# Refining a minibinder against bacterial D-Ala-D-Ala dipeptidase

The target is a bacterial D-Ala-D-Ala dipeptidase.

Target sequence: MSWDRSKGRPEPIRALNRVHEVDNGEPLVALSEVSPSVKILRTSVIPYLRQTVAEMLEQAAHNLPDGLFLGVVDAWRPFDRQVKIYEMMWRFLHEARPDVSYATARRMVCRFVAPVDQKAPPGHCTGAAVDVHLVDAEGKTVDVTSPLERLQGAPTFAYGLTDEARANRMLMVEAMLEAGFSNCRDEWWHYSYGDAGWAVRSGLDACLYGKIDLLPESLYEEQVKEWEESARRRPNPFLSPSSSPAQAKS

Starting binder sequence: MKTYKEIEKIMKKHVKKAKKEGKLEELKEEYGVSEYSKTPEEAVKNLTILMSLSQKIYRYKFGDLE

Structure prediction before any mutation:
């Protein structure tokens, strides 16, 4: 069923939890070795994916027109980092809207951060999910969100994109899907193959990849240090006073 | 980064346009708010929360690339 690539597919928490967790044992591999055509856009990215997924990412890079490249903004994520991200997002929503029911709040947060307290493993923690951006040869981002970047830009189908931004976004979506990835409704940048999200989006009962934490830390110590230093220097954006609904001013 | 009230104003405009065009249920489904947004007012509220989160998450994830 390929009815609407421009929209992607949802992955409800309940459906994710019904997927049989299977891990075929495929290793995490370095993108510099397997996906040399992609650009790593942040120094905090741990540039590892399951071998097949890395190979598919290289193919996706070659599916783009000349002059356009894939940039990676996230890949395999250690579980403790997933926990930190989830807890940060949860605190923002609860602070902003303590009146929203637990179930609704959880659904809103889980659209952007896979929960850490459920049966299904978070997709990035399996090495099967990758967050990408479209970039030019200099690594500069190509517009895929105007004018909605700050407001409605995250869903794969977002109302009000300029024709140019939508066309650019669709180039990336088609390149990734042609390589075998699945895309999701809620995040234009997020693609996976073989995790629980992919299984749900593909109508399958089992995944190919479970959670993996066997990569020796010595292979990514610098990326962890970069992430921690960045987090320490920045205020938590979810706690910014200027973003508080009760304190909102012009 | 837009304030919550600025985002709310924009969401009111989008919901009004979608309702006028007969696309309000499609809008709610695409943004995944249908099950808890029965009225246009609830849709505005829930889309505003969602867009506020989306803006912050986008800035968290991509803000240093520009």

All structures and effects described here are a structural model's predictions, plausible but untested by experiment.

## 1. E26K, K56A and R59L

The first round makes three replacements. Binder Glu26, in helix 2, has no stable partner. In helix 3, Lys56 lies against the target's Pro237 and Phe238 and hydrogen-bonds to the Pro237 backbone, while Arg59 grazes the target's Arg234.

The variant is predicted to bind far more tightly and becomes the running best. Ala56 still touches Phe238, while Lys26 and Leu59 make no lasting contact. The binder shifts, bringing its Tyr4 against the target's Ala96 and its Glu8 into a salt bridge with the target's Arg97. Removing two long, positive side chains may let helix 3 settle better, though no single replacement can be credited.

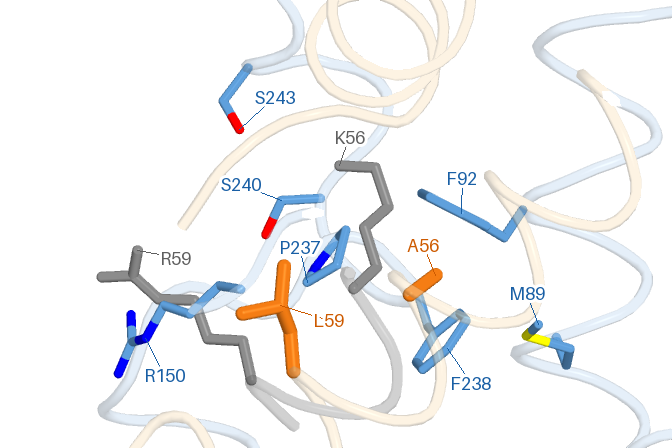
K56A and R59L near target Pro237 and Phe238, with old side chains in gray, new ones in orange and target residues in blue. Only one of the repeated predictions is pictured each time, with dashes for its possible hydrogen bonds; the description keeps to bonds found in a majority of the models.

## 2. L65T

Binder Leu65, at the end of helix 3, rests on the target's Leu41. Replacing it with threonine is computed to be strongly unfavorable, and the running best stands.

Thr65 finds no regular partner, the binder moves, and its Glu8 salt bridge breaks. The shorter, more polar side chain probably cannot maintain the hydrophobic contact that holds this end down.

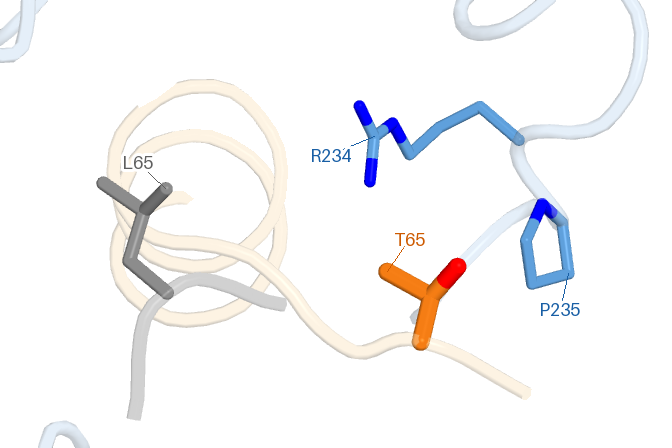
L65T beside target Arg234 and Pro235, with the old binder superimposed on the new pose.

## 3. Y4L, E30W and E66Y

Binder Tyr4, in helix 1, lies against the target's Phe92, Ala96 and Arg97. Glu30, in helix 2, hydrogen-bonds to the backbone of target Tyr159, and the terminal Glu66 pairs with target Arg150.

By the model, this combination is much less likely to bind, so it is dropped. Trp30 spreads over the target's Pro155, Phe157 to Tyr159, and Arg185. Leu4, however, moves to target Phe238, and Tyr66 trades its salt bridge for target His133 and Thr141. The broader contact at position 30 apparently does not make up for what is disturbed.

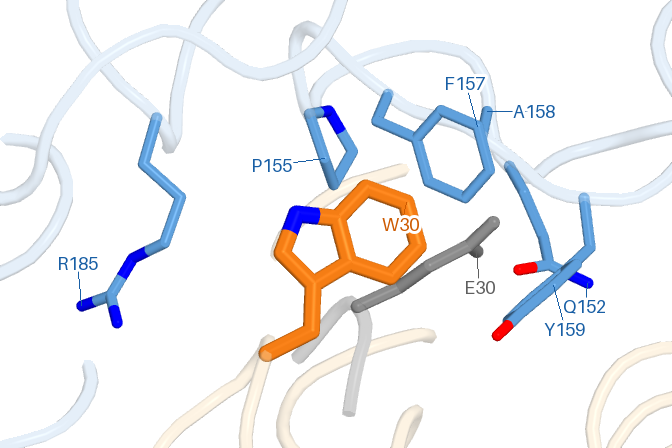
E30W among target Pro155, Phe157, Tyr159 and Arg185.

## 4. E21S and A56T

Binder Glu21, in helix 1, hydrogen-bonds to the target's Tyr159, and Ala56 touches the target's Phe238. The two replacements are predicted to diminish binding and are not kept.

Ser21 loses the hydrogen bond. Thr56 meets the target's Met89, Phe92 and Pro237, but the binder shifts and its Glu8 separates from target Arg97. A branched side chain may crowd this spot, although the change at position 21 could also contribute.

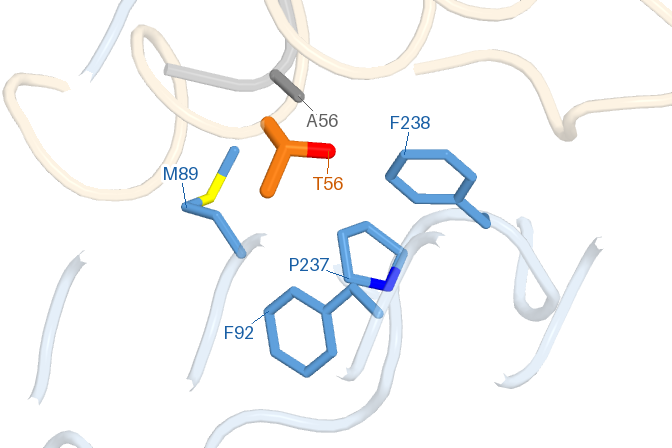
A56T with target Met89, Phe92, Pro237 and Phe238.

## 5. S54V

Binder Ser54, in the middle of helix 3, sits against the target's Phe112. Valine here is predicted to be highly damaging, leaving the running best unchanged.

Val54 adds contacts with the target's Leu151 and Ala154, yet binder helix 1 loses contacts with target Ala96 and Leu151, along with the Glu8 salt bridge. The site probably suits a small, polar residue: valine is bulkier and has no hydroxyl to offer the neighboring loop.

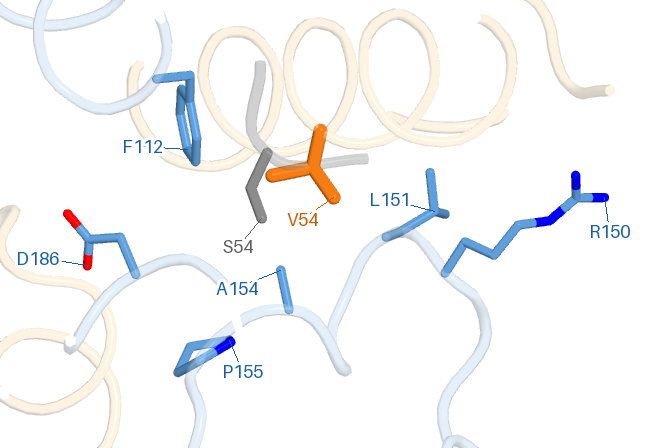
S54V with target Phe112, Leu151 and Ala154.

## 6. E30T and L53V

Binder Glu30 bonds to the backbone of target Tyr159, while Leu53, in helix 3, nestles among the target's Met89, Met108 and Phe112. This variant is predicted to bind more weakly and is set aside.

Thr30 touches target Pro155 but makes no hydrogen bond. Val53 keeps Phe112 and picks up target Leu93, but leaves both methionines. Each side chain is shorter than before, so either may lack the necessary reach.

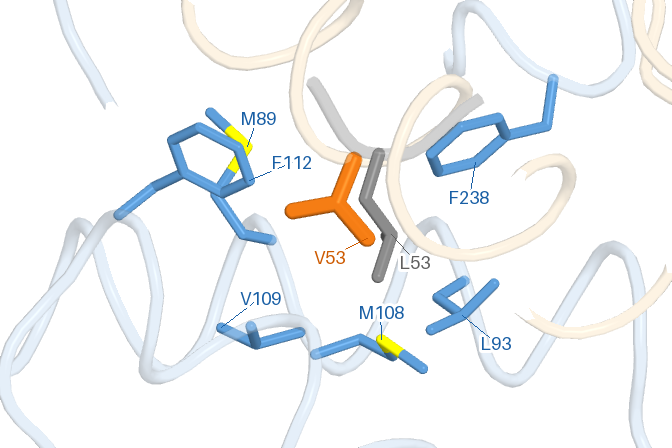
L53V among target Met89, Leu93, Met108 and Phe112.

## 7. L53N and Y58F

Binder Leu53 occupies the same hydrophobic patch, and Tyr58, further along helix 3, contacts the target's Thr145, Arg150, Trp188 and Trp189. The model makes this pair far less likely to bind, and it is discarded.

The binder has no reliable predicted placement, so new contacts cannot be read. A polar amide among methionines and phenylalanine is the more plausible cause, but the loss of the Tyr58 hydroxyl is not tested separately.

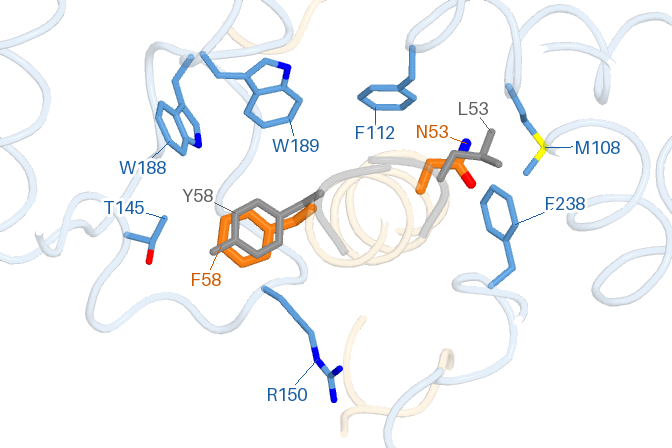
L53N and Y58F with target Met108, Phe112, Trp188 and Trp189.

## 8. Y58I, D64E and E66R

Binder Tyr58 lies against the target's Trp188 and Trp189, while Asp64 and Glu66 form salt bridges with the target's Arg42 and Arg150, respectively. Together, the replacements are computed to be very unfavorable, and none is retained.

The binder shifts, and all three positions lose stable contact. Arg66 may be repelled by Arg150, and the branched Ile58 may fit poorly, but their effects cannot be separated.

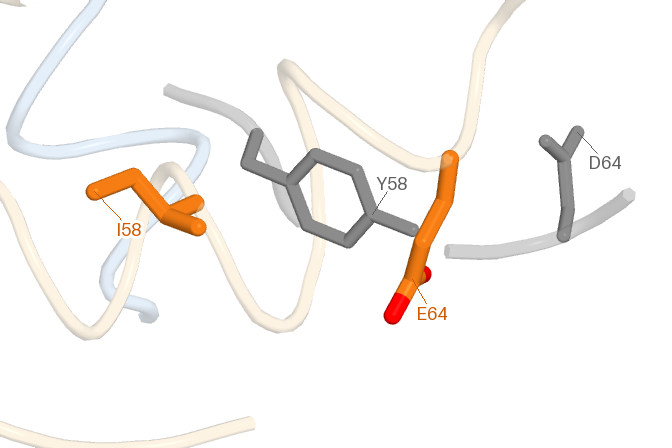
Y58I and D64E, with the old binder superimposed on the new pose and no target residue near enough to draw.

## 9. G32N, Y58A and E66L

Binder Gly32, in the loop after helix 2, skims the target's Arg111 and Arg185. Tyr58 contacts the two target tryptophans, and Glu66 pairs with target Arg150.

The replacements are predicted to be tolerated, with no clear gain, so the running best stays. Asn32 remains peripheral, Ala58 touches only Trp189, and Leu66 brushes target Thr141. Neither the Tyr58 ring nor the Glu66 salt bridge seems indispensable, though new contacts, including a salt bridge from binder Lys2 to target Glu149, may compensate.

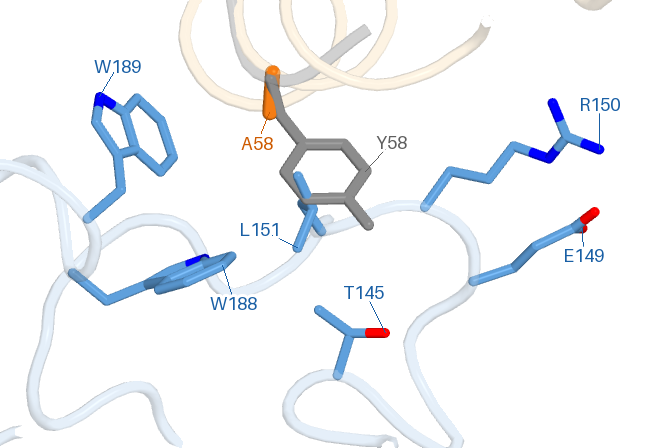
Y58A with target Thr145, Arg150, Trp188 and Trp189.

## 10. Q55Y

Binder Gln55, in helix 3, hydrogen-bonds to the target backbone at Arg150, Leu151 and Gln152 and leans on Leu151. Tyrosine is predicted to boost binding, and this variant becomes the running best.

Tyr55 gives up those bonds and only grazes target Leu148. Elsewhere, binder His14 meets Leu151 and binder Met1 moves onto the target's Leu239 and Pro241, while a few other contacts disappear. The contacts offer no clear explanation for the gain.

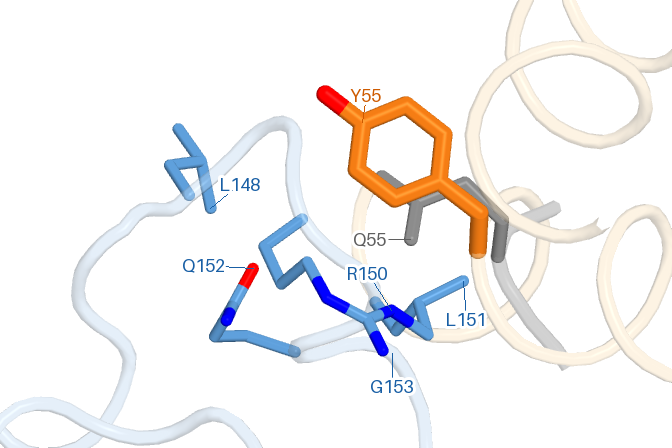
Q55Y with target Leu148, Arg150, Leu151 and Gln152.

## 11. Y31F and E66D

Binder Tyr31, in helix 2, rests on the target's Pro155 and bonds through its backbone to the target's Arg111. Glu66 now only brushes target Thr141.

Predicted binding is essentially unchanged, and the pair is not adopted. Phe31 keeps both interactions, suggesting that the hydroxyl is dispensable. Asp66 hydrogen-bonds to Thr141, while binder Glu30 loses its bond to target Tyr159.

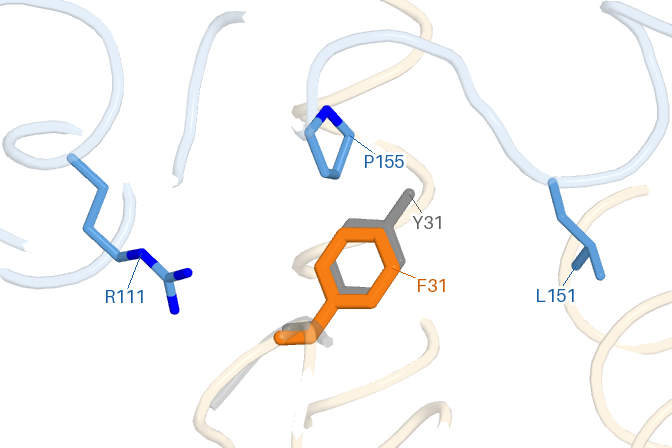
Y31F with target Arg111, Leu151 and Pro155.

## 12. E8L, Y58K and L65F

Binder Glu8 pairs with the target's Arg97, Leu65 rests on its Leu41, and Tyr58 touches its Thr145, Leu148, Gly153, Trp188 and Trp189. This variant is predicted to bind much more weakly and is dropped.

The binder shifts and Leu8 has no stable partner. Lys58 touches only target Leu151 and Trp189, while Phe65 extends to target Arg42, Val73, His133 and Thr141. The broken salt bridge, a charge beside tryptophan and the bulkier ring could each contribute.

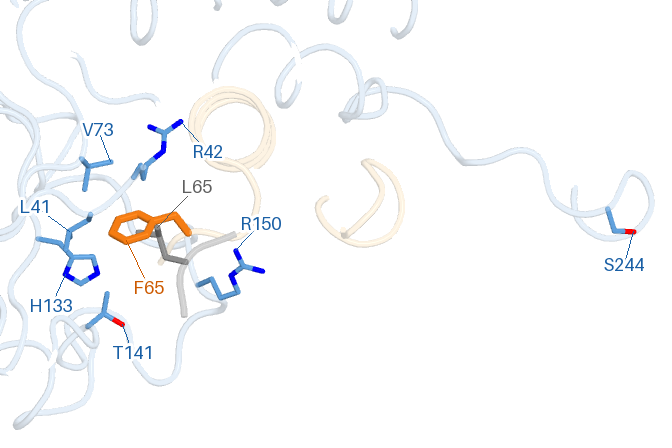
L65F with target Leu41, Arg42, Val73, His133 and Thr141.

## 13. E30Q and Y31F

Binder Glu30 touches target Phe157 and bonds to the backbone of target Tyr159. Tyr31 contacts the target's Arg111 and Pro155. The pair is predicted to be advantageous and becomes the running best.

Gln30 hydrogen-bonds to target Gln152 and the Phe157 backbone, and touches Pro155. Phe31 keeps its contacts and adds Gln152, whose backbone now bonds to binder Ser54. Since Y31F brought no gain alongside E66D, Gln30 may be the main contributor, perhaps because its amide can both donate and accept hydrogen bonds. It is not tested alone, however.

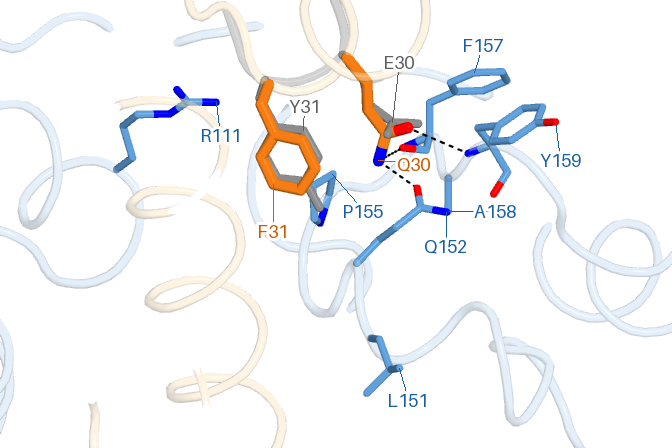
E30Q and Y31F with target Arg111, Gln152, Pro155 and Phe157.

## 14. E8H and L65D

Binder Glu8 pairs with target Arg97, and Leu65 now lies against the target's Leu41 and Arg42. The replacements are computed to be unfavorable, so the running best holds.

His8 only skims Arg97, Asp65 has no lasting contact, and binder Asp64 loses its salt bridge to Arg42. Both ends of the binder probably loosen, one lacking a negative charge and the other a hydrophobic anchor.

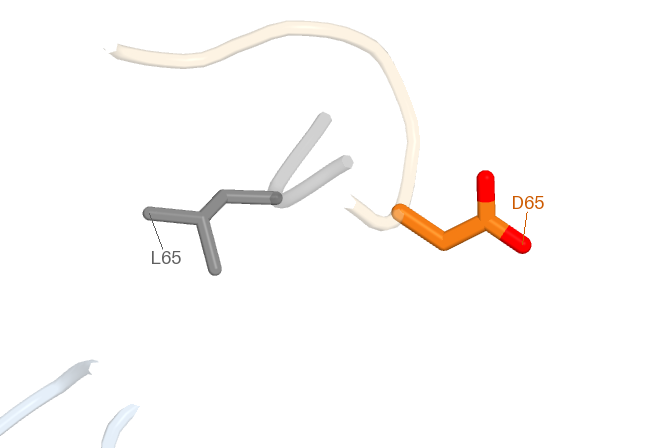
L65D, with the old binder superimposed on the new pose and no target residue within drawing distance.

## 15. E35R and F62Y

Binder Glu35, in a loop, forms a salt bridge with target Arg185 and a backbone hydrogen bond to target Arg107. Phe62, in helix 3, fits among the target's Val73, His133, Trp188 and Trp189.

The pair is predicted to diminish binding sharply and is discarded. Arg35 places a positive charge near Arg107, and Tyr62 retains only Val73. Charge repulsion and a hydroxyl that the pocket cannot accommodate are both plausible causes.

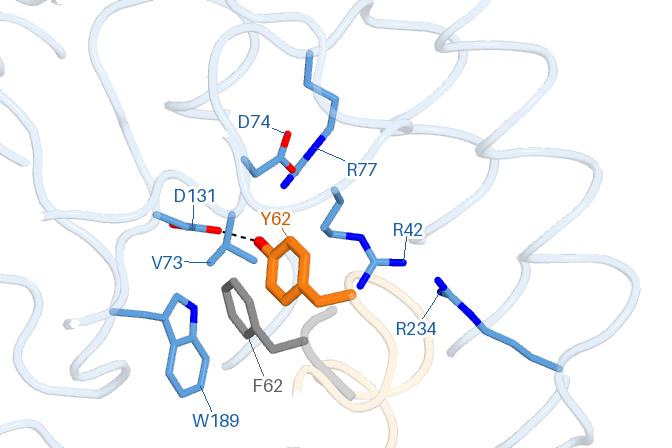
F62Y with target Val73, Asp74, Asp131 and Trp189, the old binder superimposed on the new pose.

## 16. E8D

Binder Glu8 forms its salt bridge with the target's Arg97. With aspartate, the binder is less likely to bind, by the model, and the running best remains.

Asp8 makes no stable contact, and binder Leu27 and Ser54 lose touch with target Gln152. The charge is the same, so a side chain one carbon shorter probably just fails to reach.

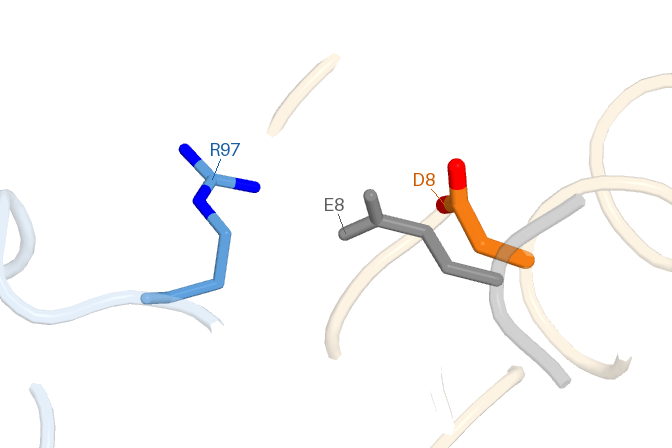
E8D beside target Arg97.

## The final design and what this target favors

The best design comes from round 13 and carries E26K, E30Q, Y31F, Q55Y, K56A and R59L. It is predicted to bind far more tightly than the starting binder, with a confidently modelled interface.

Final binder sequence: MKTYKEIEKIMKKHVKKAKKEGKLEKLKEQFGVSEYSKTPEEAVKNLTILMSLSYAIYLYKFGDLE

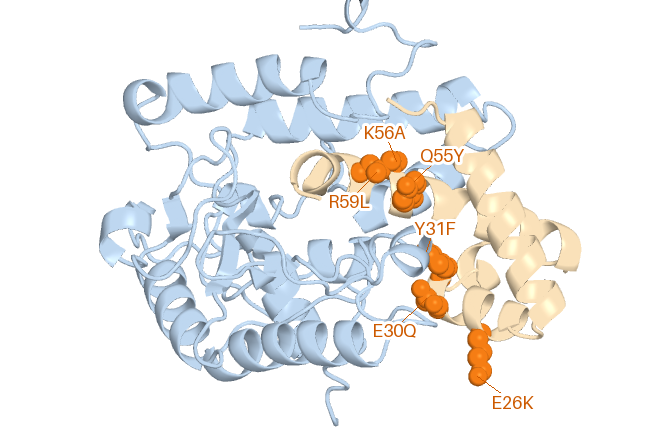
The final complex, with the target in pale blue, the binder in pale orange and side chains that differ from the start as orange spheres.

The predictions favor a largely hydrophobic face on binder helix 3. Leu53 and Ile57 cover the target's Met89 and Phe112, Phe62 sits against its Trp188 and Trp189, and Leu65 meets its Leu41. Small residues suit the positions between them: serine at 54 and, with less direct evidence, alanine at 56. Tyrosine is favored over glutamine at 55, for unclear reasons.

Around this core, the model favors Tyr4 against the target's Phe92 and Ala96, and Gln30 with Phe31 against its Gln152 and Pro155. Acidic binder residues meet target arginines: Glu8 with Arg97, where length appears to matter, Glu35 with Arg185, and Asp64 with Arg42. Positions 58 and 66 allow some variation, although only certain combinations are tolerated.

The predictions argue most directly against valine at 54, threonine at 65 and aspartate at 8. Combined replacements also caution against shorter or polar residues at 53, a hydroxyl at 62, and new positive charges facing the target's arginines. Extra contacts at one position do not by themselves improve predicted binding, particularly when established contacts elsewhere are lost.